The starting design is a helical minibinder of 79 residues, modelled with its first and third helices against a bacterial transcription activator effector binding domain-containing protein from Crenobacter luteus.

Target sequence: MQHKTVASQLVLFRRECLTIPQVAGFADRHCAAIRDEAARCGLAVAGPWIFVSHGLPDNPDQQYWVDFCLPVAPPLDASLADGAALKELEAFSCISETYKGKLADLFAAGYAPLLREAARAGEQLSGQSREVYWRWLGADSPDNCVEIQFGLSRR

Starting binder sequence: DFEEKVEDILDKLGEFFKNLDKDSEEKLLKVFWEYVKKLKKLGKDDDGDDSKNKRFVKRLIKVLTYPFFRVLDFLDKDD

This is the structural model for those sequences.
């Protein structure tokens, strides 16, 4: 477990209201649309995909908001980005754990260890979470690298 | 004491999740919701009027639910 403050960053994004089982399908569609937009607007990719969850649900039928974000460098000419879905993704005080492996082990090797340490430390979680996809080679790949981040409330 | 009880539940869930592909979906759901009930009870049994533990448990349940159903959905797909 790592405490960190992630700096604000410029992102291309798509926002969606979805349920947990819908995440993979919407991710495929929105990430494709964002990549096409970056190419069309000449925006340089500056970092990994970031999926931002705004208040996770406690059941699979409940909708919640996700931002699918791709960090980009500021455009050299502001007119290049006219009409693009750009925003400043806010700075983020969090605890984090980086998980390497297939999707099936995400809970036991990623989320559970981080939550055990959060409980031990008495951390106050804000309700925002993020997944940073440093490497994604498909759900079955043992070589995926995903950073799990839980937002912290003010101490 | 509270922290130790939460860690024990998470350890048992972690062991359970290691065997997700070996059990039926019906059993996986039943066991997951049984542990969610234990967490909810633990948050309610905090007698000290300390809502900190209750708030932690509420958020914990949400952050456990997400990866469980992400993995369950993946395992149900026939590719």
């Amino acid at each position: 477990m790592q405490h960190k403050t992630v700096a604000s960053q410029l992102v291309l994004f798509r926002r969606e209201c979805l349920t947990i089982p819908q995440v993979a399908g919407f991710a495929d569609r929105h990430c494709a649309a964002i990549r096409d937009e970056a190419a069309r607007c000449g925006l340089a990719v500056a970092g990994p995909w970031i999926f931002v969850s705004h208040g996770l649900p406690d059941n699979p039928d409940q909708q919640y908001w996700v931002d699918f974000c791709l960090p980009v460098a500021p455009p050299l000419d502001a007119s290049l980005a006219d009409g693009a879905a750009l925003k400043e993704l806010e700075a983020f005080s969090c605890i984090s754990e980086t998980y390497k492996g297939k999707l099936a082990d995400l809970f036991a090797a990623g989320y559970a260890p981080l939550l055990r340490e959060a409980a031990r430390a008495g951390e106050q979680l804000s309700g925002q979470s993020r997944e940073v996809y440093w490497r994604w080679l498909g759900a079955d790949s043992p070589d995926n690298c995903v950073e799990i981040q839980f937002g912290l409330s003010r101490r | 004491d509270f922290e130790e009880k939460v860690e024990d539940i998470l350890d048992k869930l972690g062991e359970f999740f290691k065997n997700l592909d070996k059990d039926s979906e019906e059993k996986l759901l039943k066991v997951f919701w049984e542990y969610v009930k234990k967490l909810k009870k633990l948050g309610k049994d905090d007698d000290g009027d300390d809502s900190k533990n209750k708030r932690f448990v509420k958020r914990l349940i949400k952050v456990l639910t997400y990866p469980f159903f992400r993995v369950l959905d993946f395992l149900d797909k026939d590719d």

Binder helix 1 runs along the target's helical surface from Phe107 to Arg120. Helix 3 supplies most of the interface, laying nonpolar side chains against target Phe107, Tyr111 and Leu115 and directing its own Tyr66 and Arg70 toward target Glu131. Every structure and effect described here comes from a computed prediction, not a measurement.

Is the E3D mutant a poorer binder than the starting design? Yes, it is predicted to be far poorer. Binder Glu3, on helix 1, rests against target Ala119, and with the shorter aspartate the binder cannot be placed reliably. That modest contact hardly explains so large a loss. The starting design remains the incumbent, the best so far, on which each new mutant is built.

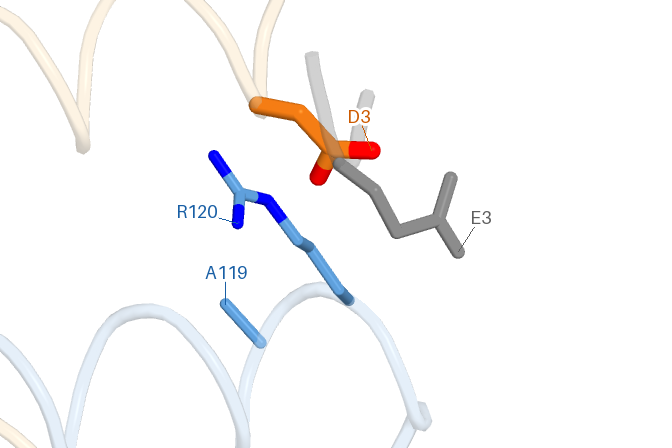
E3D is shown near target Ala119 and Arg120, with the old side chain gray, the new one orange and target residues blue. Each close-up shows one of several predicted models, with close polar atoms joined by dashes; some don't hold up in repeat predictions, and the text doesn't count them.

Does R59L/K62L/L64V/Y66W make a better or a worse binder? A far worse one, by prediction. The original helix 3 residues provide hydrogen bonds from Arg59 to the target backbone at Leu125 and Ser126, and from Tyr66 to target Glu131, while Lys62 meets the target's Leu56 loop and Leu64 meets target Phe107. The mutant has no dependable placement, and no single swap can be blamed.

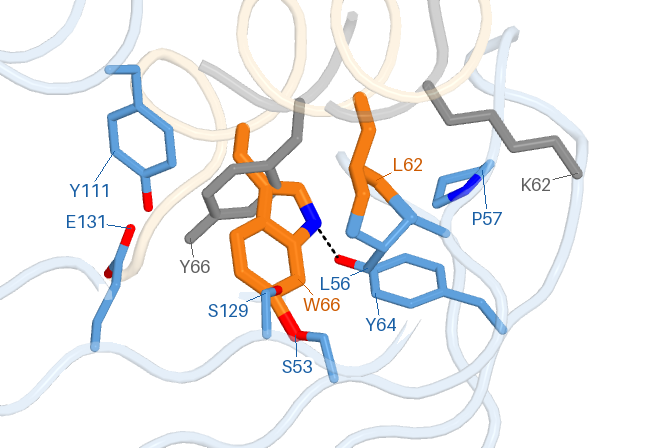
Y66W and K62L are shown with target Leu56, Pro57, Tyr111 and Glu131.

Might R70T make the binder weaker? Yes, it is modelled as much weaker. Binder Arg70 lies against target Ile20 and Val23 and forms a salt bridge with Glu131. Threonine has neither the reach nor the charge for this, which may be why the mutant's position becomes uncertain.

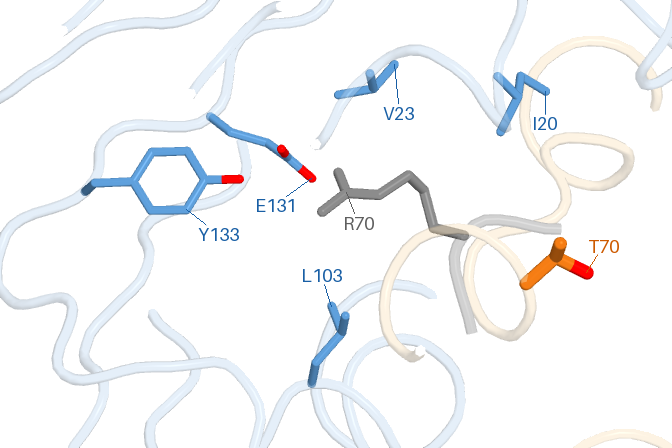
R70T is laid onto the earlier design's pose beside target Ile20, Val23 and Glu131.

Would F17K disrupt binding? Yes, severe disruption is predicted. Binder Phe17, on helix 1, meets the ring of target Phe107, whereas lysine only grazes target Ala104. Binder Phe68 picks up contact with Phe107, but this apparently does not make up for trading an aromatic ring for a charge at a nonpolar patch.

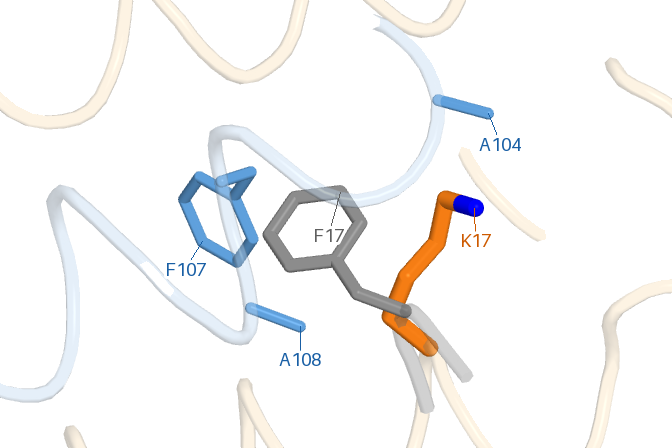
F17K is shown with target Ala104, Phe107 and Ala108.

Relative to the incumbent, would Y66R be expected to raise or lower binding? It is expected to lower it sharply. Binder Tyr66 nestles among target Ile20, Leu56 and Tyr111 while hydrogen bonding to Glu131. Arginine might seem a natural partner for that acid, yet no trustworthy arrangement emerges, suggesting that charge cannot stand in for the ring's fit.

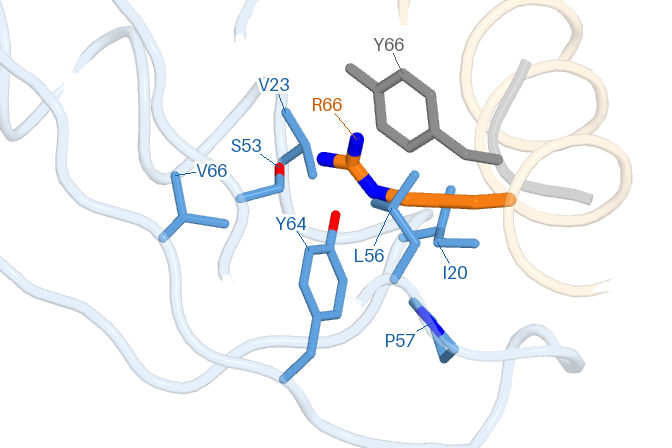
Y66R is laid onto the earlier design's pose among target Ile20, Leu56 and Tyr64.

If we make L60W, do we lose affinity? Yes, computed affinity falls. Leucine and tryptophan at this helix 3 position both touch target Leu115, so the contacts leave the loss unexplained, though the larger ring may be harder to accommodate.

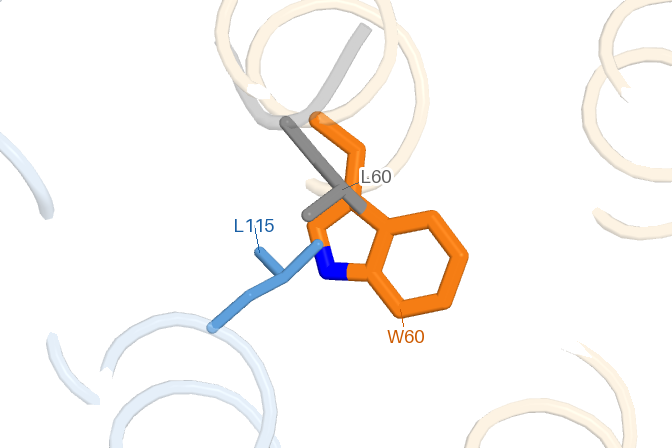
L60W is shown beside target Leu115.

Is the D73V mutant a poorer binder than the incumbent? No, it is predicted to be better. Binder position 73, late in helix 3, touches target Pro21 before and after. Valine probably suits proline's hydrocarbon ring better than a carboxylate, which prefers to stay in water. D73V is carried forward.

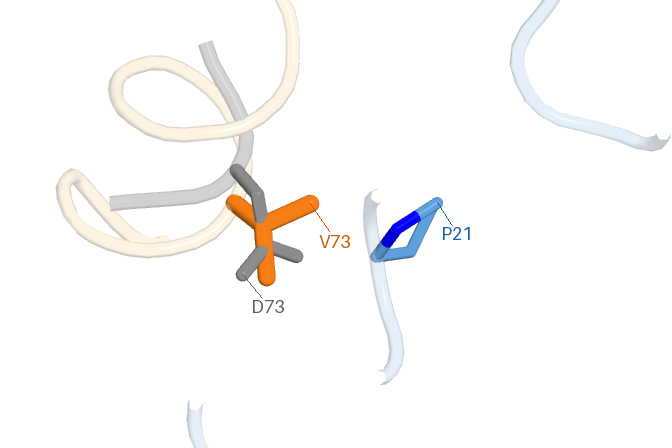
D73V is shown beside target Pro21.

Does Y66H turn the incumbent into a better or a worse binder? A worse one, as modelled. Histidine keeps contact with target Ile20 and Leu56 and finds a hydrogen bond to target Tyr64, but loses tyrosine's hold on target Tyr111 and Glu131. The smaller ring seems only a partial substitute.

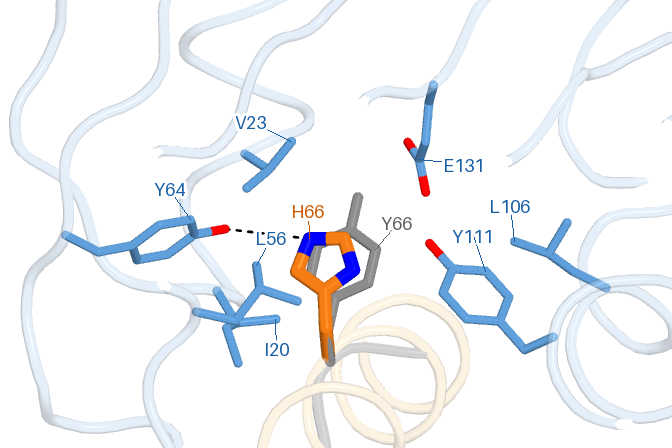
Y66H is shown with target Ile20, Leu56, Tyr64, Tyr111 and Glu131.

Might R59T weaken the binder? No, predicted binding is in fact stronger. Binder Arg59 hydrogen bonds to the backbone of target Leu125, while threonine merely brushes that residue and Leu115. Contacts elsewhere rearrange: binder Glu7 gains a salt bridge to target Arg116, and binder Phe56 reaches target Leu115 as binder Leu10 leaves it. The benefit may come from this resettling more than from threonine's own contacts. R59T joins the incumbent.

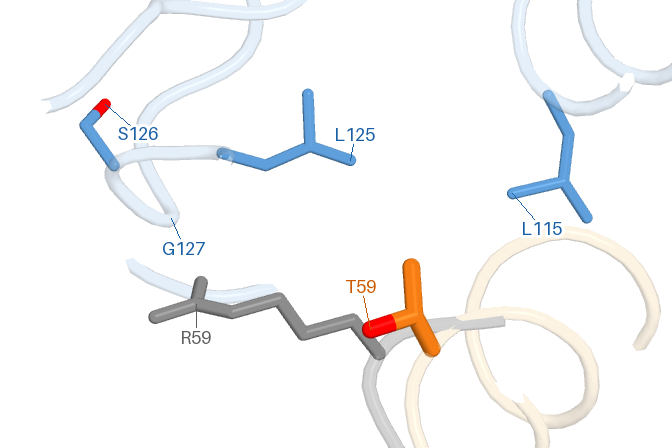
R59T is shown with target Leu115, Leu125 and Ser126.

Would F17M/T65I/Y66F/V73E disrupt binding? Yes, computed binding suffers badly. All four binder positions keep their target neighbours, but Phe66 lacks the hydroxyl that bonds to target Glu131, and Glu73 returns an acid to the side of target Pro21. Either is a plausible cost, though neither is separated from the other swaps.

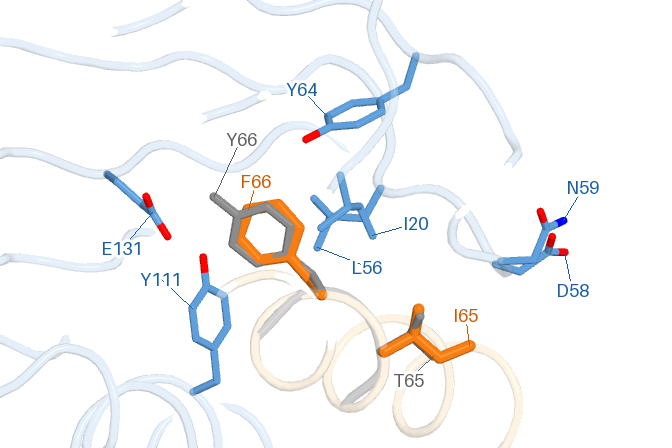
Y66F and T65I are shown with target Asp58, Asn59, Tyr111 and Glu131.

Should Y66N raise or lower binding relative to the incumbent? The prediction is a steep drop. Of tyrosine's target partners, asparagine retains only Leu56, and the binder shifts its position. This again suggests that the site needs both a large ring and a hydrogen bond reaching target Glu131.

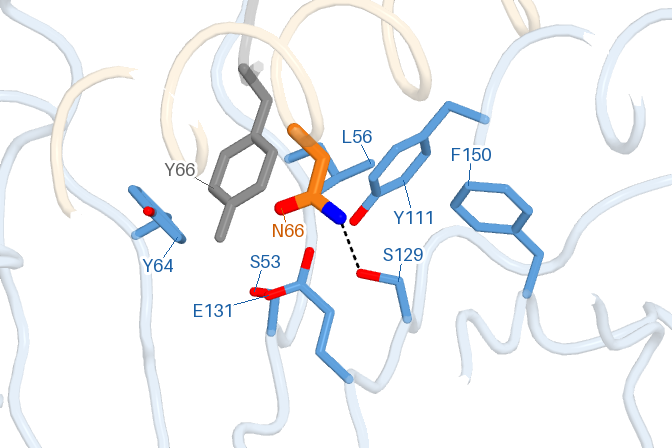
Y66N is shown with target Leu56, Tyr111 and Glu131.

If we make E7D/L10I/F56L/P67V, do we lose affinity? No, we gain predicted affinity. On binder helix 1, Asp7 keeps the salt bridge to target Arg116, although Asp11 loses its own, and Ile10 adds target Ala112. On helix 3, the binder's new Leu56 adds target Arg116, while Val67 keeps proline's contacts with target Leu106, Phe107 and Tyr111. Removing a proline may also steady the helix, but credit belongs to the set, and all four swaps are carried forward.

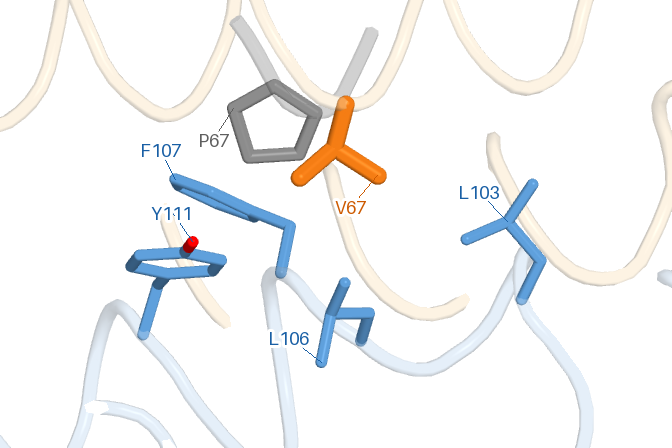
P67V is shown with target Leu106, Phe107 and Tyr111.

Is the L13I mutant a poorer binder than the incumbent? No, it is modelled as about equivalent. Either isomer at this helix 1 position offers target Phe107 a similar nonpolar surface. The incumbent keeps Leu13.

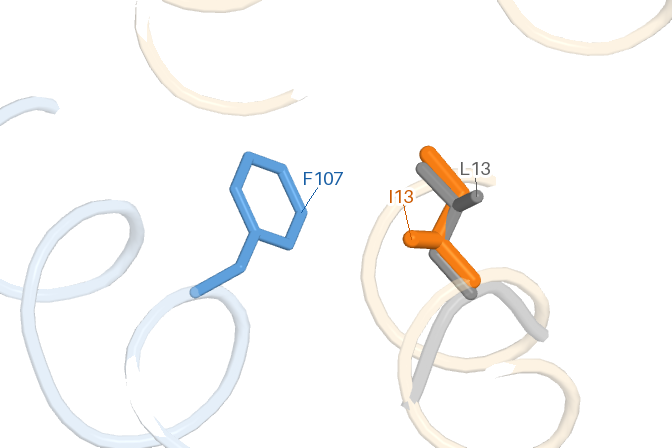
L13I is shown beside target Phe107.

Does K52R/L56W/V67F/R70L give a better or a worse binder? A much worse one is predicted. Binder Arg52 settles against target Ala119, Trp56 keeps leucine's partners, and Phe67 trades target Leu106 and Tyr111 for Leu103 and Ala104. Binder Leu70 forfeits the salt bridge to target Glu131 and a hydrogen bond to Tyr133. That loss echoes R70T, although the other swaps may contribute.

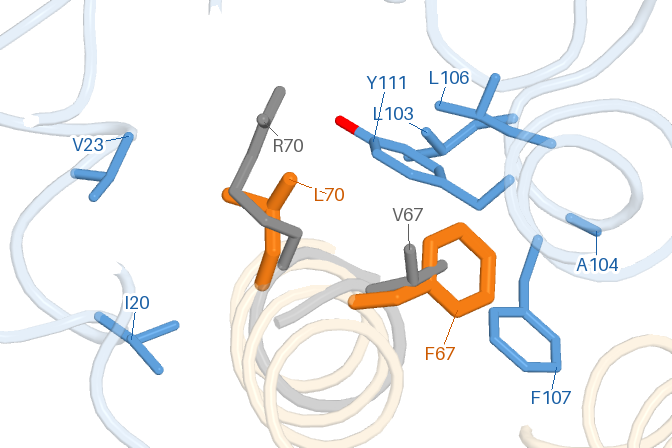
V67F and R70L are shown with target Val23, Leu103, Phe107 and Tyr111.

Might F17H/L56F/V63L/F69Q make the binder weaker? Yes, far weaker in the prediction. The swaps alter nonpolar contacts across the interface, including those of binder Phe17 with target Phe107, binder Val63 with target Tyr111 and Phe150, and binder Phe69 with target Ile20, Pro21 and Pro60. The resulting complex is too uncertain to show which matters most.

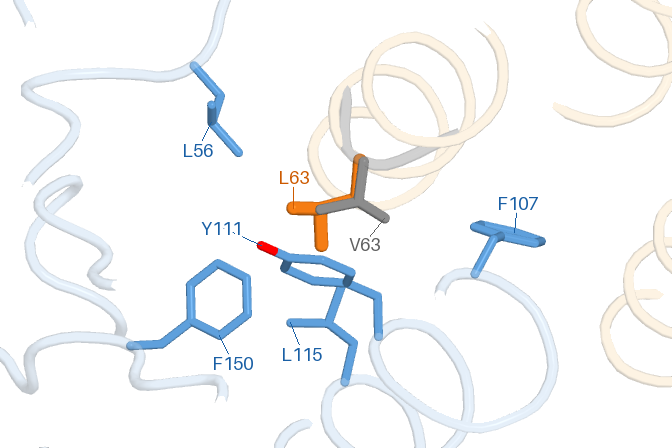
V63L is laid onto the earlier design's pose among target Phe107, Tyr111, Leu115 and Phe150.

Would V63A disrupt binding? No, modelled binding looks about the same. Alanine still meets target Phe107 and Tyr111 but gives up Leu115 and Phe150, so valine's extra reach appears dispensable. With no clear gain, the incumbent keeps Val63.

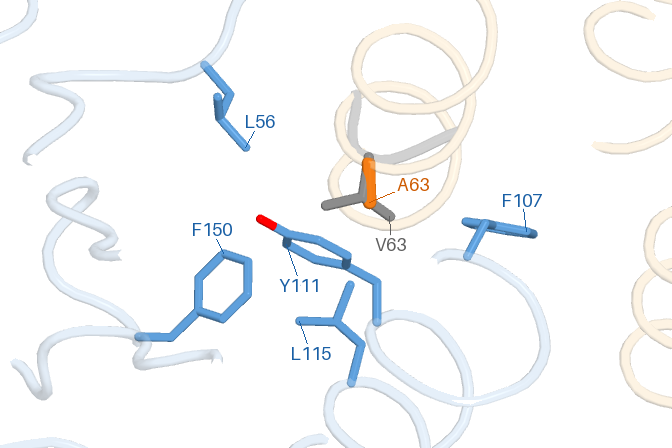
V63A is shown with target Phe107, Tyr111, Leu115 and Phe150.

Relative to the incumbent, would F17R raise or lower binding? It is expected to lower it greatly. Arginine forms a salt bridge with target Asp105 but abandons phenylalanine's contacts with target Ala104 and Phe107. As with lysine, charge seems a poor exchange for covering this nonpolar patch.

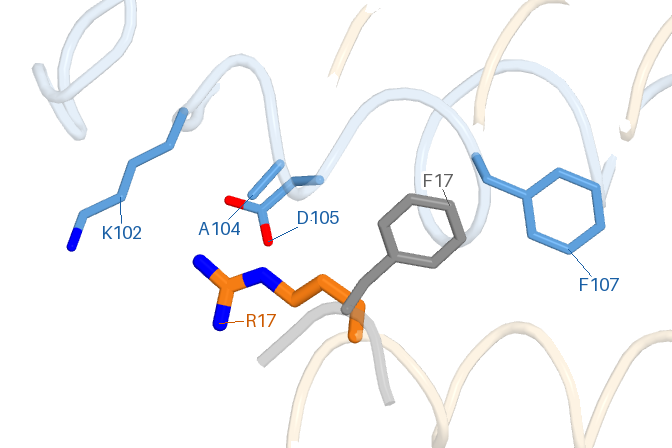
F17R is shown with target Ala104, Asp105 and Phe107.

If we make V6D/T65D/F69A/V71L, do we lose affinity? Yes, computed affinity falls steeply. Binder Val6 normally touches target Arg116, and binder Val71 touches target Leu103 and Ala104. T65D puts an acid where threonine meets target Asp58, and F69A removes the ring lying against target Ile20, Pro21 and Pro60. Repulsion and lost packing are reasonable guesses, but the swaps come together and yield no reliable structure.

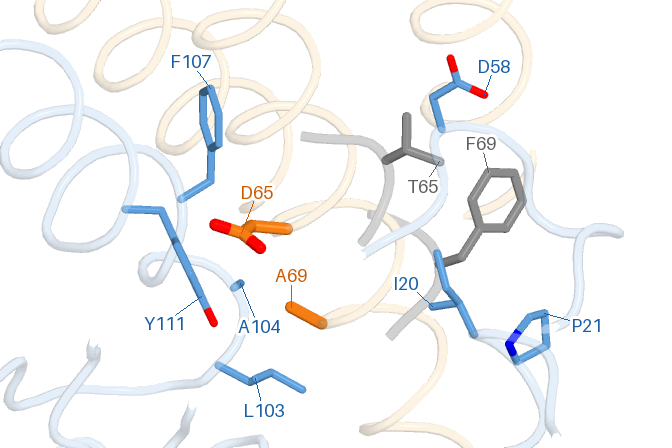
T65D and F69A are laid onto the earlier design's pose near target Ile20, Pro21 and Asp58.

The best design overall carries E7D/L10I/F56L/R59T/P67V/D73V. It is predicted to bind far better than the start, with a confidently modelled interface.

Final binder sequence: DFEEKVDDIIDKLGEFFKNLDKDSEEKLLKVFWEYVKKLKKLGKDDDGDDSKNKRLVKTLIKVLTYVFFRVLVFLDKDD

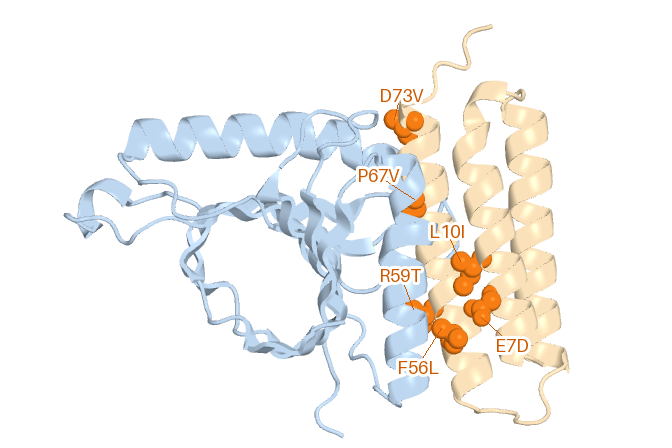
The whole final complex is shown with the target pale blue, the binder pale orange and the side chains that differ from the start as orange spheres.

For this target, the predictions favor a broad nonpolar face with polar anchors at target Glu131. Those anchors are binder Tyr66, with both ring and hydroxyl, and the long, positive Arg70. Binder position 17 does best as phenylalanine against target Phe107, and position 73 does better as valine than aspartate against target Pro21.

Around these, the predictions favor moderate side chains on the binder: Thr59, Leu60 and, as a group, Ile10, Leu56 and Val67, with Asp7 facing target Arg116. Binder position 13 tolerates isoleucine and position 63 alanine. The changes to avoid in the binder are replacing Tyr66 or Arg70, placing a positive charge at 17, enlarging Leu60 to tryptophan and, for reasons the contacts leave open, shortening Glu3 to aspartate.